Mutations at the interface of a minibinder and a Chryseobacterium DUF3887 protein

The starting design was a 64-residue minibinder, modelled with a short strand lying along a strand of its target and with helices and loops resting nearby. The target was a DUF3887 domain-containing protein from an unclassified Chryseobacterium, possibly represented by just one domain. All structures and effects described here came from computational prediction and assessment of the interface, not from measurement.

Target sequence: MKYNIIILTAFLLLNCSFNSTRKNKEEDKIDAENITKQFYSILNKSDTRELYQLFGEKFFNITSKKQLEKMLYDISTECGSKVTNTKLKKWETFVSNGTDSRSEYVLLYIVQRNIKNTEEKITLEKENGNIKIVGYDVTLAK

Starting binder sequence: VHPPGELHFSLPTPSEFEALIQEMLAADSDEERLRILDAFLAAQPAQMREELAAVAQKELRKRQ

Folding the sequences together gives this model.
């Protein structure tokens, strides 16, 4: 009667919920860099309408477009509107696929601006399969 | 945590905002909720505090 045990075991394995995760993989970093590269390019064009496309719904549920525009203006005034160089200093990624998919990206840049250099942290998450910016933090670089 | 008096431009992430709302929901009084909110707002740019406070209070009312 060994096939009854095998059938029951196979049935139990088919009922398992399965999630896979990966942390700090180069491919996931590159995916986030494609978005942050666009971010800095659009900043240099001073086109805020294109910039809003990069930010997620989760971001705008908390922070209005007017508040984002004001923050970008204040950074521009204090540190400069022109980004001349970016260097990725640190990054972390977390990608979980399965029944409860979640993707989070945190990229920390040293940024050369035309008035003052900054340290800029960009937090991103997937929304409906698209990587979107959900956080932006700027401090003066040392 | 950023040193006092250092230039800092920050916008809260969804995770940071959710943590604020959960802490406010767990508070025992409206006075404590306001203290929690005021501490959070103190870490934000001054020009954003009024609108951010309104968003937080609206979200709290939805969940109470």
């Amino acid at each position: 009667m060994k096939y009854n045990i095998i059938i029951l075991t196979a049935f139990l394995l088919l009922n398992c919920s399965f999630n896979s995760t990966r942390k700090n993989k180069e491919e996931d970093k590159i995916d986030a860099e494609n978005i942050t590269k666009q971010f800095y390019s659009i900043l240099n064009k001073s086109d805020t309408r294109e910039l809003y496309q990069l930010f997620g719904e989760k971001f705008f549920n908390i922070t209005s477009k007017k508040q984002l525009e004001k923050m970008l203006y204040d950074i521009s005034t204090e540190c400069g509107s022109k980004v001349t160089n970016t260097k990725l200093k640190k990054w972390e990624t977390f990608v979980s696929n399965g029944t409860d998919s979640r993707s989070e990206y945190v990229l920390l840049y040293i940024v050369q601006r035309n008035i003052k250099n900054t340290e800029e942290k960009i937090t991103l998450e997937k929304e409906n399969g698209n990587i979107k910016i959900v956080g932006y933090d700027v401090t003066l670089a040392k | 945590v950023h040193p006092p008096g250092e230039l800092h431009f920050s916008l809260p992430t969804p995770s940071e905002f959710e943590a604020l709302i959960q802490e406010m929901l767990a508070a025992d009084s409206d006075e404590e909720r306001l203290r929690i909110l005021d501490a959070f707002l103190a870490a934000q740019p001054a020009q954003m505090r009024e609108e951010l406070a309104a968003v937080a209070q609206k979200e709290l009312r939805k969940r109470q």

Binder Phe9 and Leu11 formed backbone hydrogen bonds with target Val138 and Tyr136, while their side chains reached the target's helices. Between them, binder Ser10 hydrogen-bonded to target Asp137. Farther along, binder Pro14 and Phe17 met target Ile62, and binder Met48 and Glu51 met target Gln67. Each trial added mutations to the running best, initially this design, and was compared with it. All mutated positions belonged to the binder.

Trial 1 introduced F9Y/F17M/E51V. Phe9 had packed against target Met71, Asp74, Ile75, Glu78 and Val138, Phe17 against Ile62, and Glu51 against Gln67. Predicted affinity was lower, and the variant could not be placed reliably on the target. Burying a tyrosine hydroxyl may have been costly, but the three changes could not be separated.

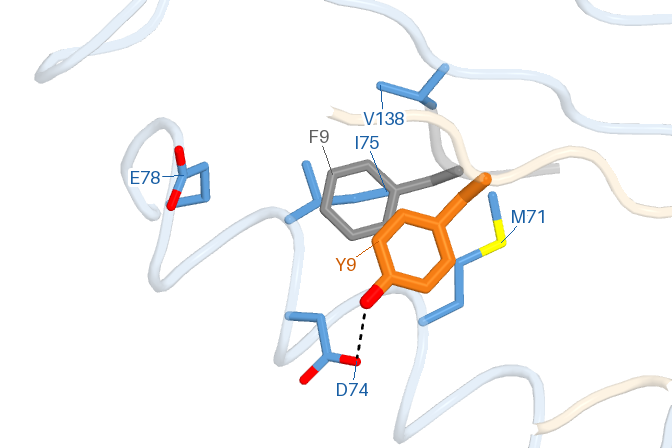
F9Y beside target Met71, Asp74, Ile75 and Glu78, with the old side chain gray, the new one orange and target residues blue. The close-ups each come from a single predicted structure, whose polar contacts are dashed; the discussion ignores those that don't recur across predictions.

Trial 2 combined L7F/E51Y, replacing a loop leucine that lay on target Glu78 and Leu140 and the helical glutamate beside Gln67. Predicted affinity was essentially unchanged, so the starting design was retained. Phe7 additionally reached target Ile75 and Cys79, and Tyr51 hydrogen-bonded to the backbone of Ile62 and Ser64. Binder Phe9 lost its packing on Val138, which may have offset these gains.

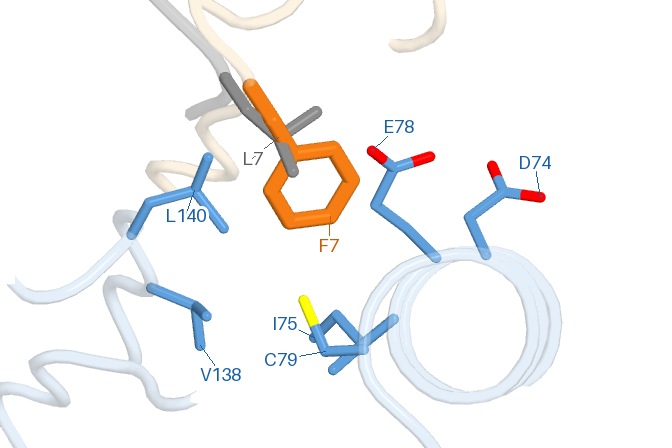
L7F with target Ile75, Glu78, Cys79 and Leu140.

In trial 3 the mutations were Q47K/V55I. Gln47 had packed on target Lys70 and hydrogen-bonded to Asp74, whereas Val55 only grazed Asn61 and Ile62. The pair was predicted to weaken binding and gave no dependable pose. Repulsion between the new lysine and target Lys70 was one possible cause.

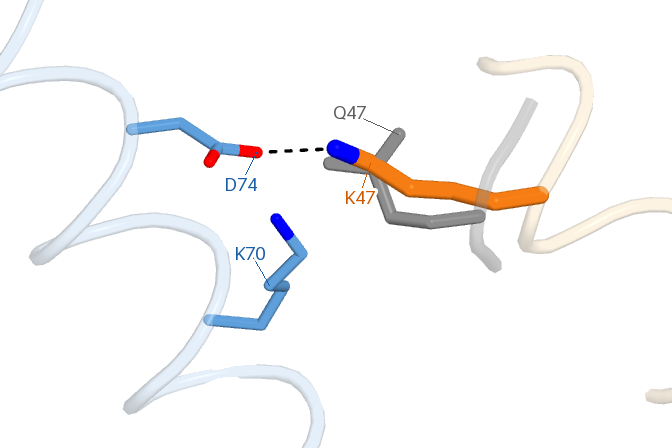
Q47K with target Lys70 and Asp74.

Trial 4 made F9L/A46G, exchanging the strand phenylalanine that spanned target Met71, Asp74, Ile75, Glu78 and Val138, along with a loop alanine that had no stable contact. This variant was predicted to bind more tightly and became the running best. Leu9 kept the backbone bond to Val138 and packed on just Met71 and Ile75, while Gly46 made no lasting contact. Leucine may have fitted the nonpolar surface without crowding the neighboring acids, although added loop flexibility could also have contributed.

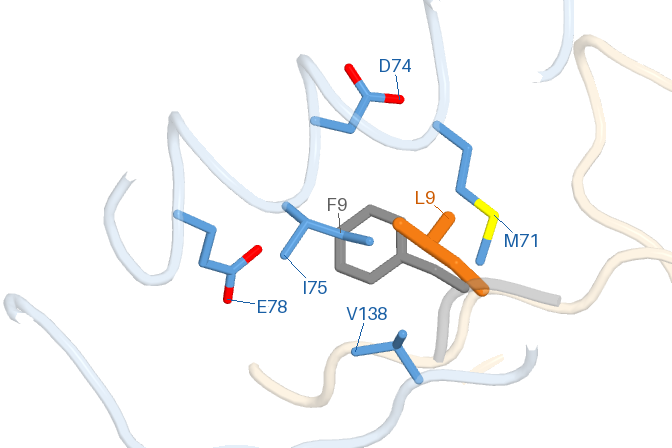
F9L with target Met71, Asp74, Ile75, Glu78 and Val138.

Trial 5 applied T13S/P14Y/E51Q. Thr13 had rested on target Thr123 and Pro14 on Lys58, Ile62 and Val134, while Glu51 now hydrogen-bonded to Ser64 and Gln67. The combination was computed to be strongly unfavorable, and its placement was uncertain. Replacing a compact, rigid proline with tyrosine plausibly disturbed the start of the binder's first helix, though either other mutation might have mattered.

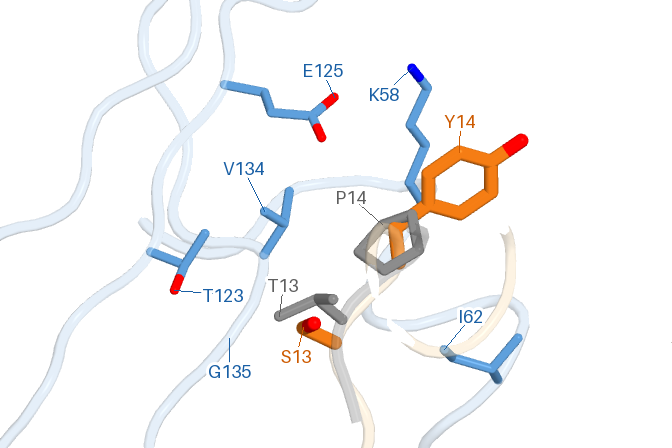
P14Y and T13S with target Lys58, Ile62, Thr123 and Val134.

Three leucines changed in trial 6, L7V/L9I/L52N. Leu7 had contacted target Glu78 and Leu140, Leu9 had contacted Met71 and Ile75, and Leu52 had brushed Ile62. Predicted affinity was much lower, with no convincing complex. Valine and isoleucine branch close to the backbone and may have fitted poorly, while asparagine could have destabilized the binder's third helix.

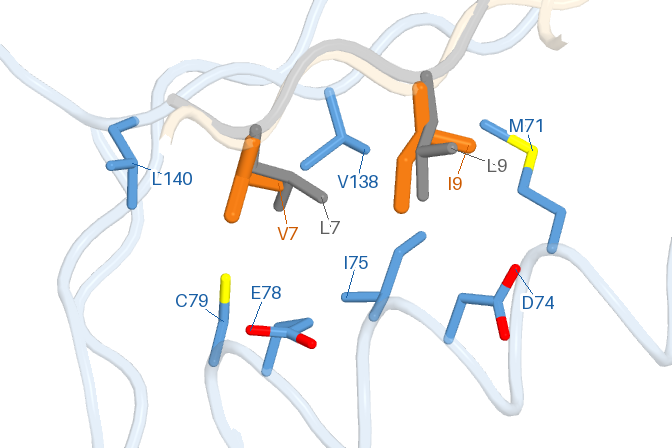
L9I and L7V with target Met71, Ile75, Glu78 and Leu140.

Trial 7 paired L7F/M48D, at loop positions that had touched target Glu78 and Leu140, and target Gln67, respectively. The pair was predicted to strengthen binding greatly, and both mutations were carried forward. Phe7 extended across Ile75, Glu78, Cys79 and Leu140, Asp48 stayed against Gln67, and binder Gln47 left Lys70. The ring probably covered more nonpolar surface, and aspartate may have suited the polar surroundings of Gln67. Since L7F had brought no net gain in trial 2, its value may have depended on Leu9 or on the accompanying mutation.

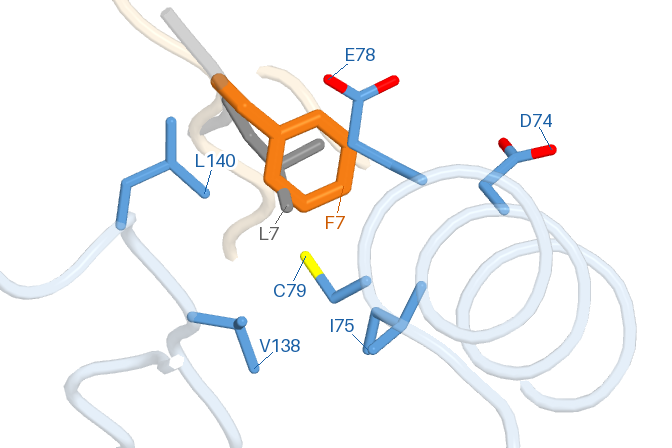
L7F with target Ile75, Glu78, Cys79, Val138 and Leu140.

Trial 8 introduced E6Q/T13A/V55D. Thr13 had packed on target Thr123, while Glu6 had only skimmed Leu140, and Val55 the region of Asn61 and Ile62. The variant was predicted to bind far more weakly and lacked a trustworthy pose. Shortening the threonine or placing a charge near target Ile62 might each have been responsible.

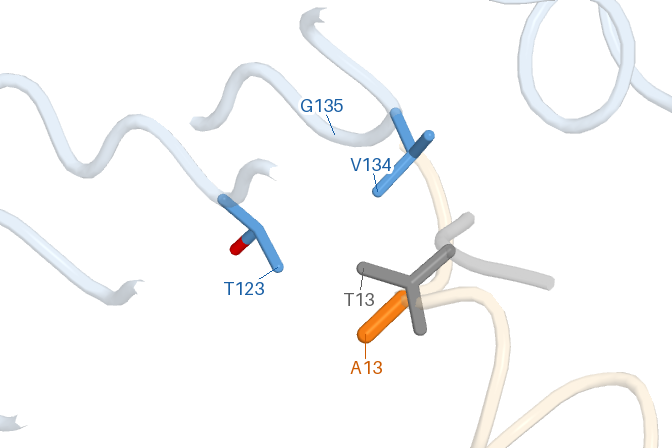
T13A with target Thr123, Val134 and Gly135.

Trial 9 used E6V/T13N, again altering the glutamate at the fringe of target Leu140 and the threonine on Thr123. Predicted affinity was much lower. Val6 found no consistent partner, Asn13 made only glancing contacts, and binder Pro14 lost its packing on Ile62. Together with trials 5 and 8, this suggested that threonine helped seat the turn from strand to helix, although it was never changed alone.

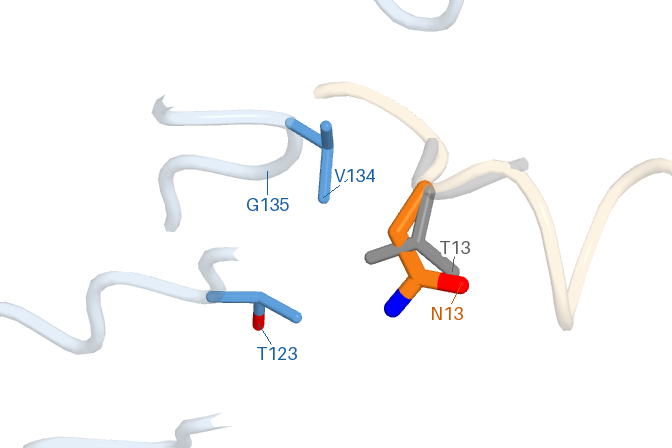
T13N with target Thr123, Val134 and Gly135.

The mutations of trial 10, S15M/Q47R, affected lightly engaged residues: Ser15 near target Glu104 and Glu125, and Gln47 near Ile62, Thr63 and Gln67. They were computed to be unfavorable. Neither longer side chain gained a firm contact, and binder Asp48 no longer packed on Gln67, hinting that the loop had been disturbed.

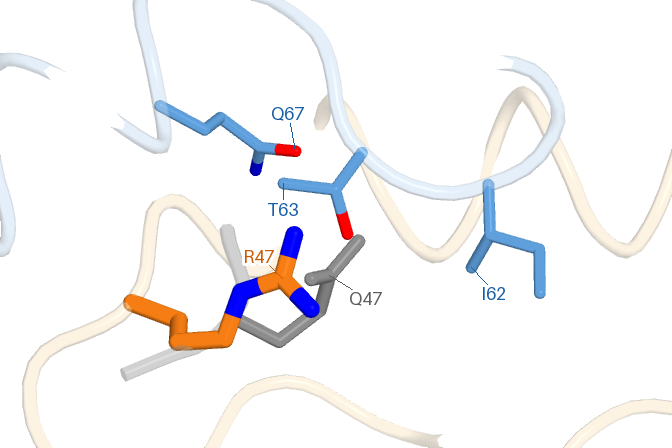
Q47R with target Ile62, Thr63 and Gln67.

Trial 11 made F7E/L9K/Q44H. Phe7 had covered target Ile75, Glu78, Cys79 and Leu140, Leu9 had packed on Met71, and Gln44 had no regular partner. Predicted affinity remained about level, and the running best stood. Glu7 made only faint contacts and His44 no steady ones, but Lys9 kept the backbone bond to Val138 and lay against Met71 and Asp74. Its hydrocarbon stem and positive tip may have suited this partly acidic surface enough to compensate for the lost ring.

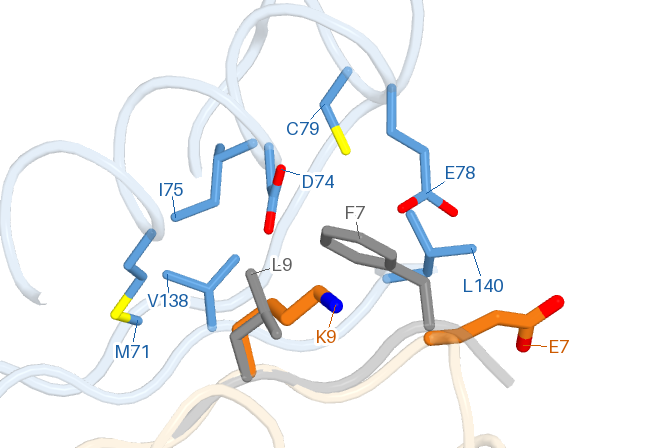
L9K and F7E with target Met71, Asp74, Glu78 and Leu140.

Trial 12 combined F7W/L11Q/D48F. Besides Phe7 on its patch around target Ile75, it replaced Leu11, which packed on Phe59, Thr63 and Met71, and Asp48, which lay against Gln67. The set was predicted to weaken binding severely, and no reliable arrangement emerged. A polar amide at the largely hydrophobic site of Leu11 was a plausible cause, as was the added bulk at either loop position.

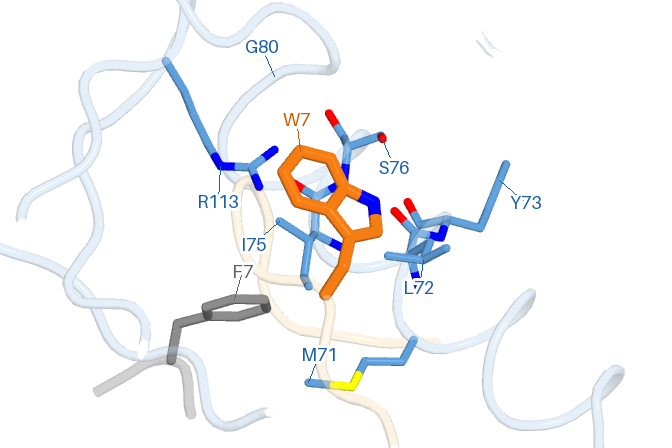
F7W, with the variant laid onto the earlier design's pose, shown with target Met71, Leu72, Tyr73 and Ile75.

In trial 13, G46D/Q47E changed adjacent loop residues that had lightly touched target Gln67 and, for Gln47, also Ile62 and Thr63. The result was computed to be highly unfavorable. Asp46 had no stable contact, while Glu47 formed a salt bridge with target Lys70 but came close to the like charge of Asp74. That repulsion, or three consecutive acids in the binder loop, may have outweighed the salt bridge.

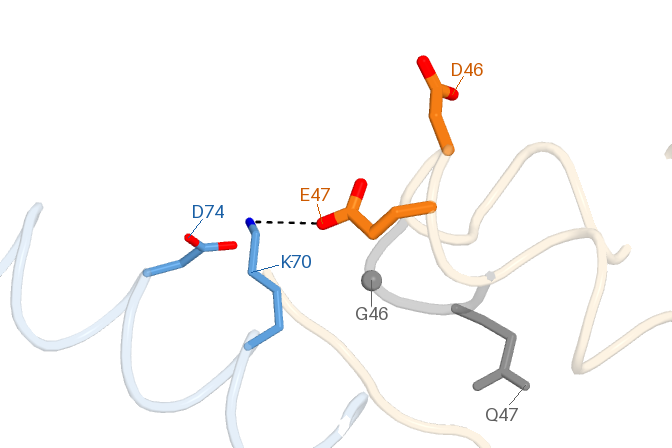
Q47E and G46D, with the old binder laid onto the new pose, beside target Lys70 and Asp74.

Trial 14 introduced H2P/M24L/Q57A at one terminal and two helical positions, none in steady contact with the target. Predicted affinity was higher, and this variant became the running best. Pro2 packed on target Thr139, and binder His8 and Ser10 engaged Asp137 more closely, although Pro14 left Ile62. Proline may have ordered the segment leading into the strand. Leu24 and Ala57 stayed clear of the target, so any contribution from them was presumably through the fold.

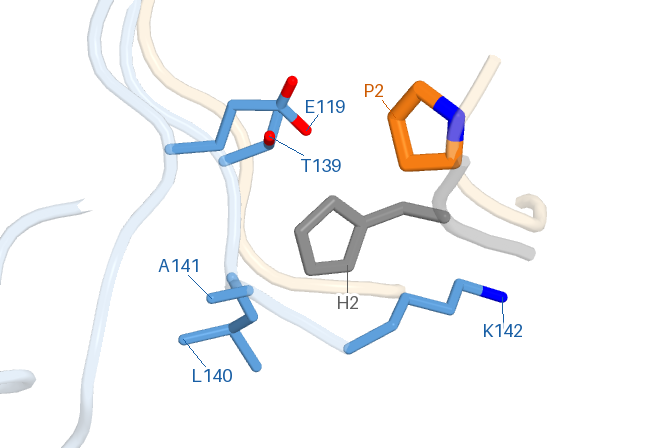
H2P with target Thr139, Leu140 and Ala141.

Trial 15 made Q47H/E51H. Gln47 by then hydrogen-bonded to target Thr63, Gln67 and the backbone of Ile62, and Glu51 to Ser64 and Gln67. The variant was predicted to bind more weakly. His47 preserved the glutamine's bonds, but His51 traded those of the glutamate for one to the Ile62 backbone, and binder Ser10 lost its packing on Asp137. The contacts pointed more toward position 51, without isolating it.

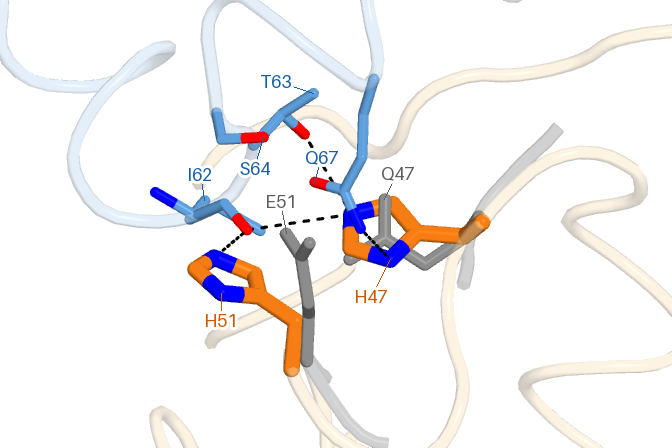
Q47H and E51H with target Ile62, Thr63, Ser64 and Gln67.

Trial 16 applied F7T/L9R to the ring over target Ile75, Glu78, Cys79 and Leu140 and the leucine on Met71. Predicted affinity was lower. Yet Thr7 hydrogen-bonded to Glu78 and gained a backbone bond with Leu140, while Arg9 formed salt bridges with Asp74 and Glu78. These contacts did not readily explain the result, though exposed polar bonds often repay little of the cost of shedding water.

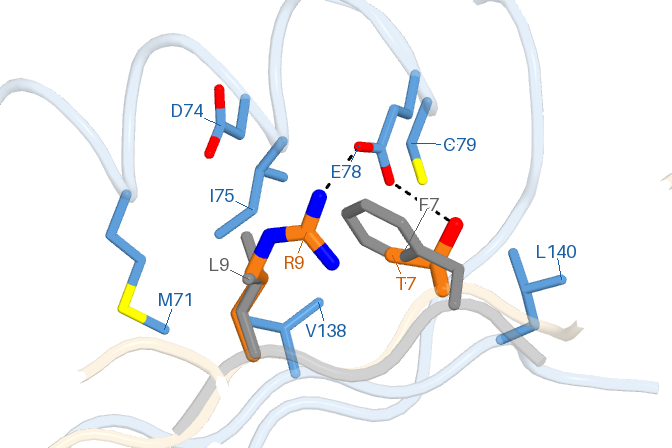
F7T and L9R with target Met71, Asp74, Glu78 and Leu140.

Trial 17, F7G/S10G, removed the side chains of Phe7, on the patch around target Ile75, and Ser10, which bonded to and packed on Asp137. The pair was predicted to weaken binding greatly and left the pose in doubt. Beyond the lost contacts, two glycines probably made the strand region too flexible to pair well.

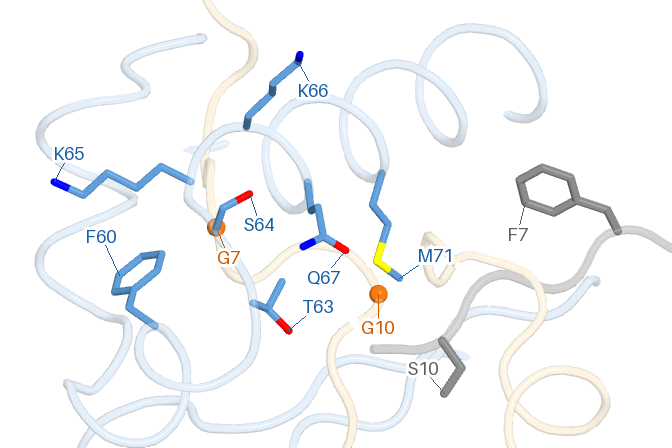
F7G and S10G, with the variant laid onto the earlier design's pose, shown with target Thr63, Ser64, Gln67 and Met71.

Trial 18 combined F7E/L11V. Phe7 had occupied the same patch, and Leu11 had packed on target Phe59, Thr63, Leu68 and Met71 while pairing with the backbone of Tyr136. This variant was predicted to bind much more weakly. Glu7 held only to Leu140, and the shorter Val11 lost Leu68, Met71 and the backbone bond. Because F7E had been tolerated in trial 11, the valine was the likelier cause, although the possible compensation from Lys9 was absent here.

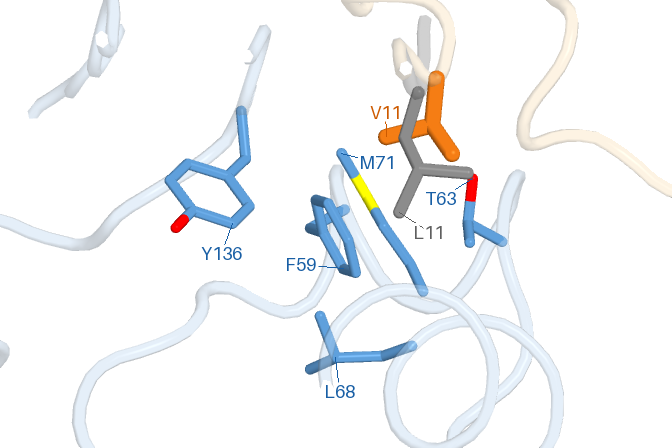
L11V with target Phe59, Thr63, Leu68, Met71 and Tyr136.

The best design overall was that of trial 14, carrying H2P/L7F/F9L/M24L/A46G/M48D/Q57A. Its modelled interface was confident, and its predicted affinity was much higher than that of the starting design.

Final binder sequence: VPPPGEFHLSLPTPSEFEALIQELLAADSDEERLRILDAFLAAQPGQDREELAAVAAKELRKRQ

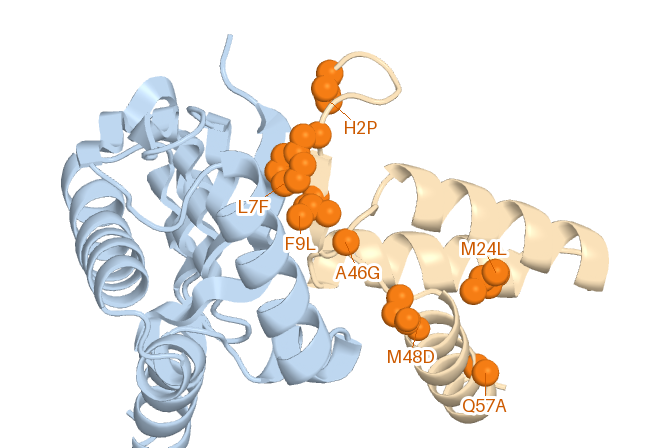
The final complex, with the target pale blue, the binder pale orange and side chains that differ from the start as orange spheres.

Although no mutation was tried alone, the predictions favored a binder strand paired with target Tyr136 and Val138. They favored leucine at binder position 11, long enough to reach target Phe59, Leu68 and Met71, leucine at position 9 against Met71, and phenylalanine at position 7 over Ile75, Cys79 and Leu140. Lysine at 9 with glutamate at 7 was a tolerated alternative in an earlier background. Supporting contacts came from binder His8 and Ser10 on target Asp137, Pro2 on Thr139, the compact Thr13 and Pro14 on Thr123 and Val134, and Phe17 on Ile62. The polar surface around target Ser64 and Gln67 was best met by the hydrogen-bonding binder residues Gln47, Asp48 and Glu51.

The predictions disfavored combinations that shortened Leu11 or made it polar, put glycines in and beside the strand, replaced Thr13, or placed a charged side chain at position 47. They also gave no encouragement to trading nonpolar packing for salt bridges, since the variants that gained such bridges were predicted to bind more weakly.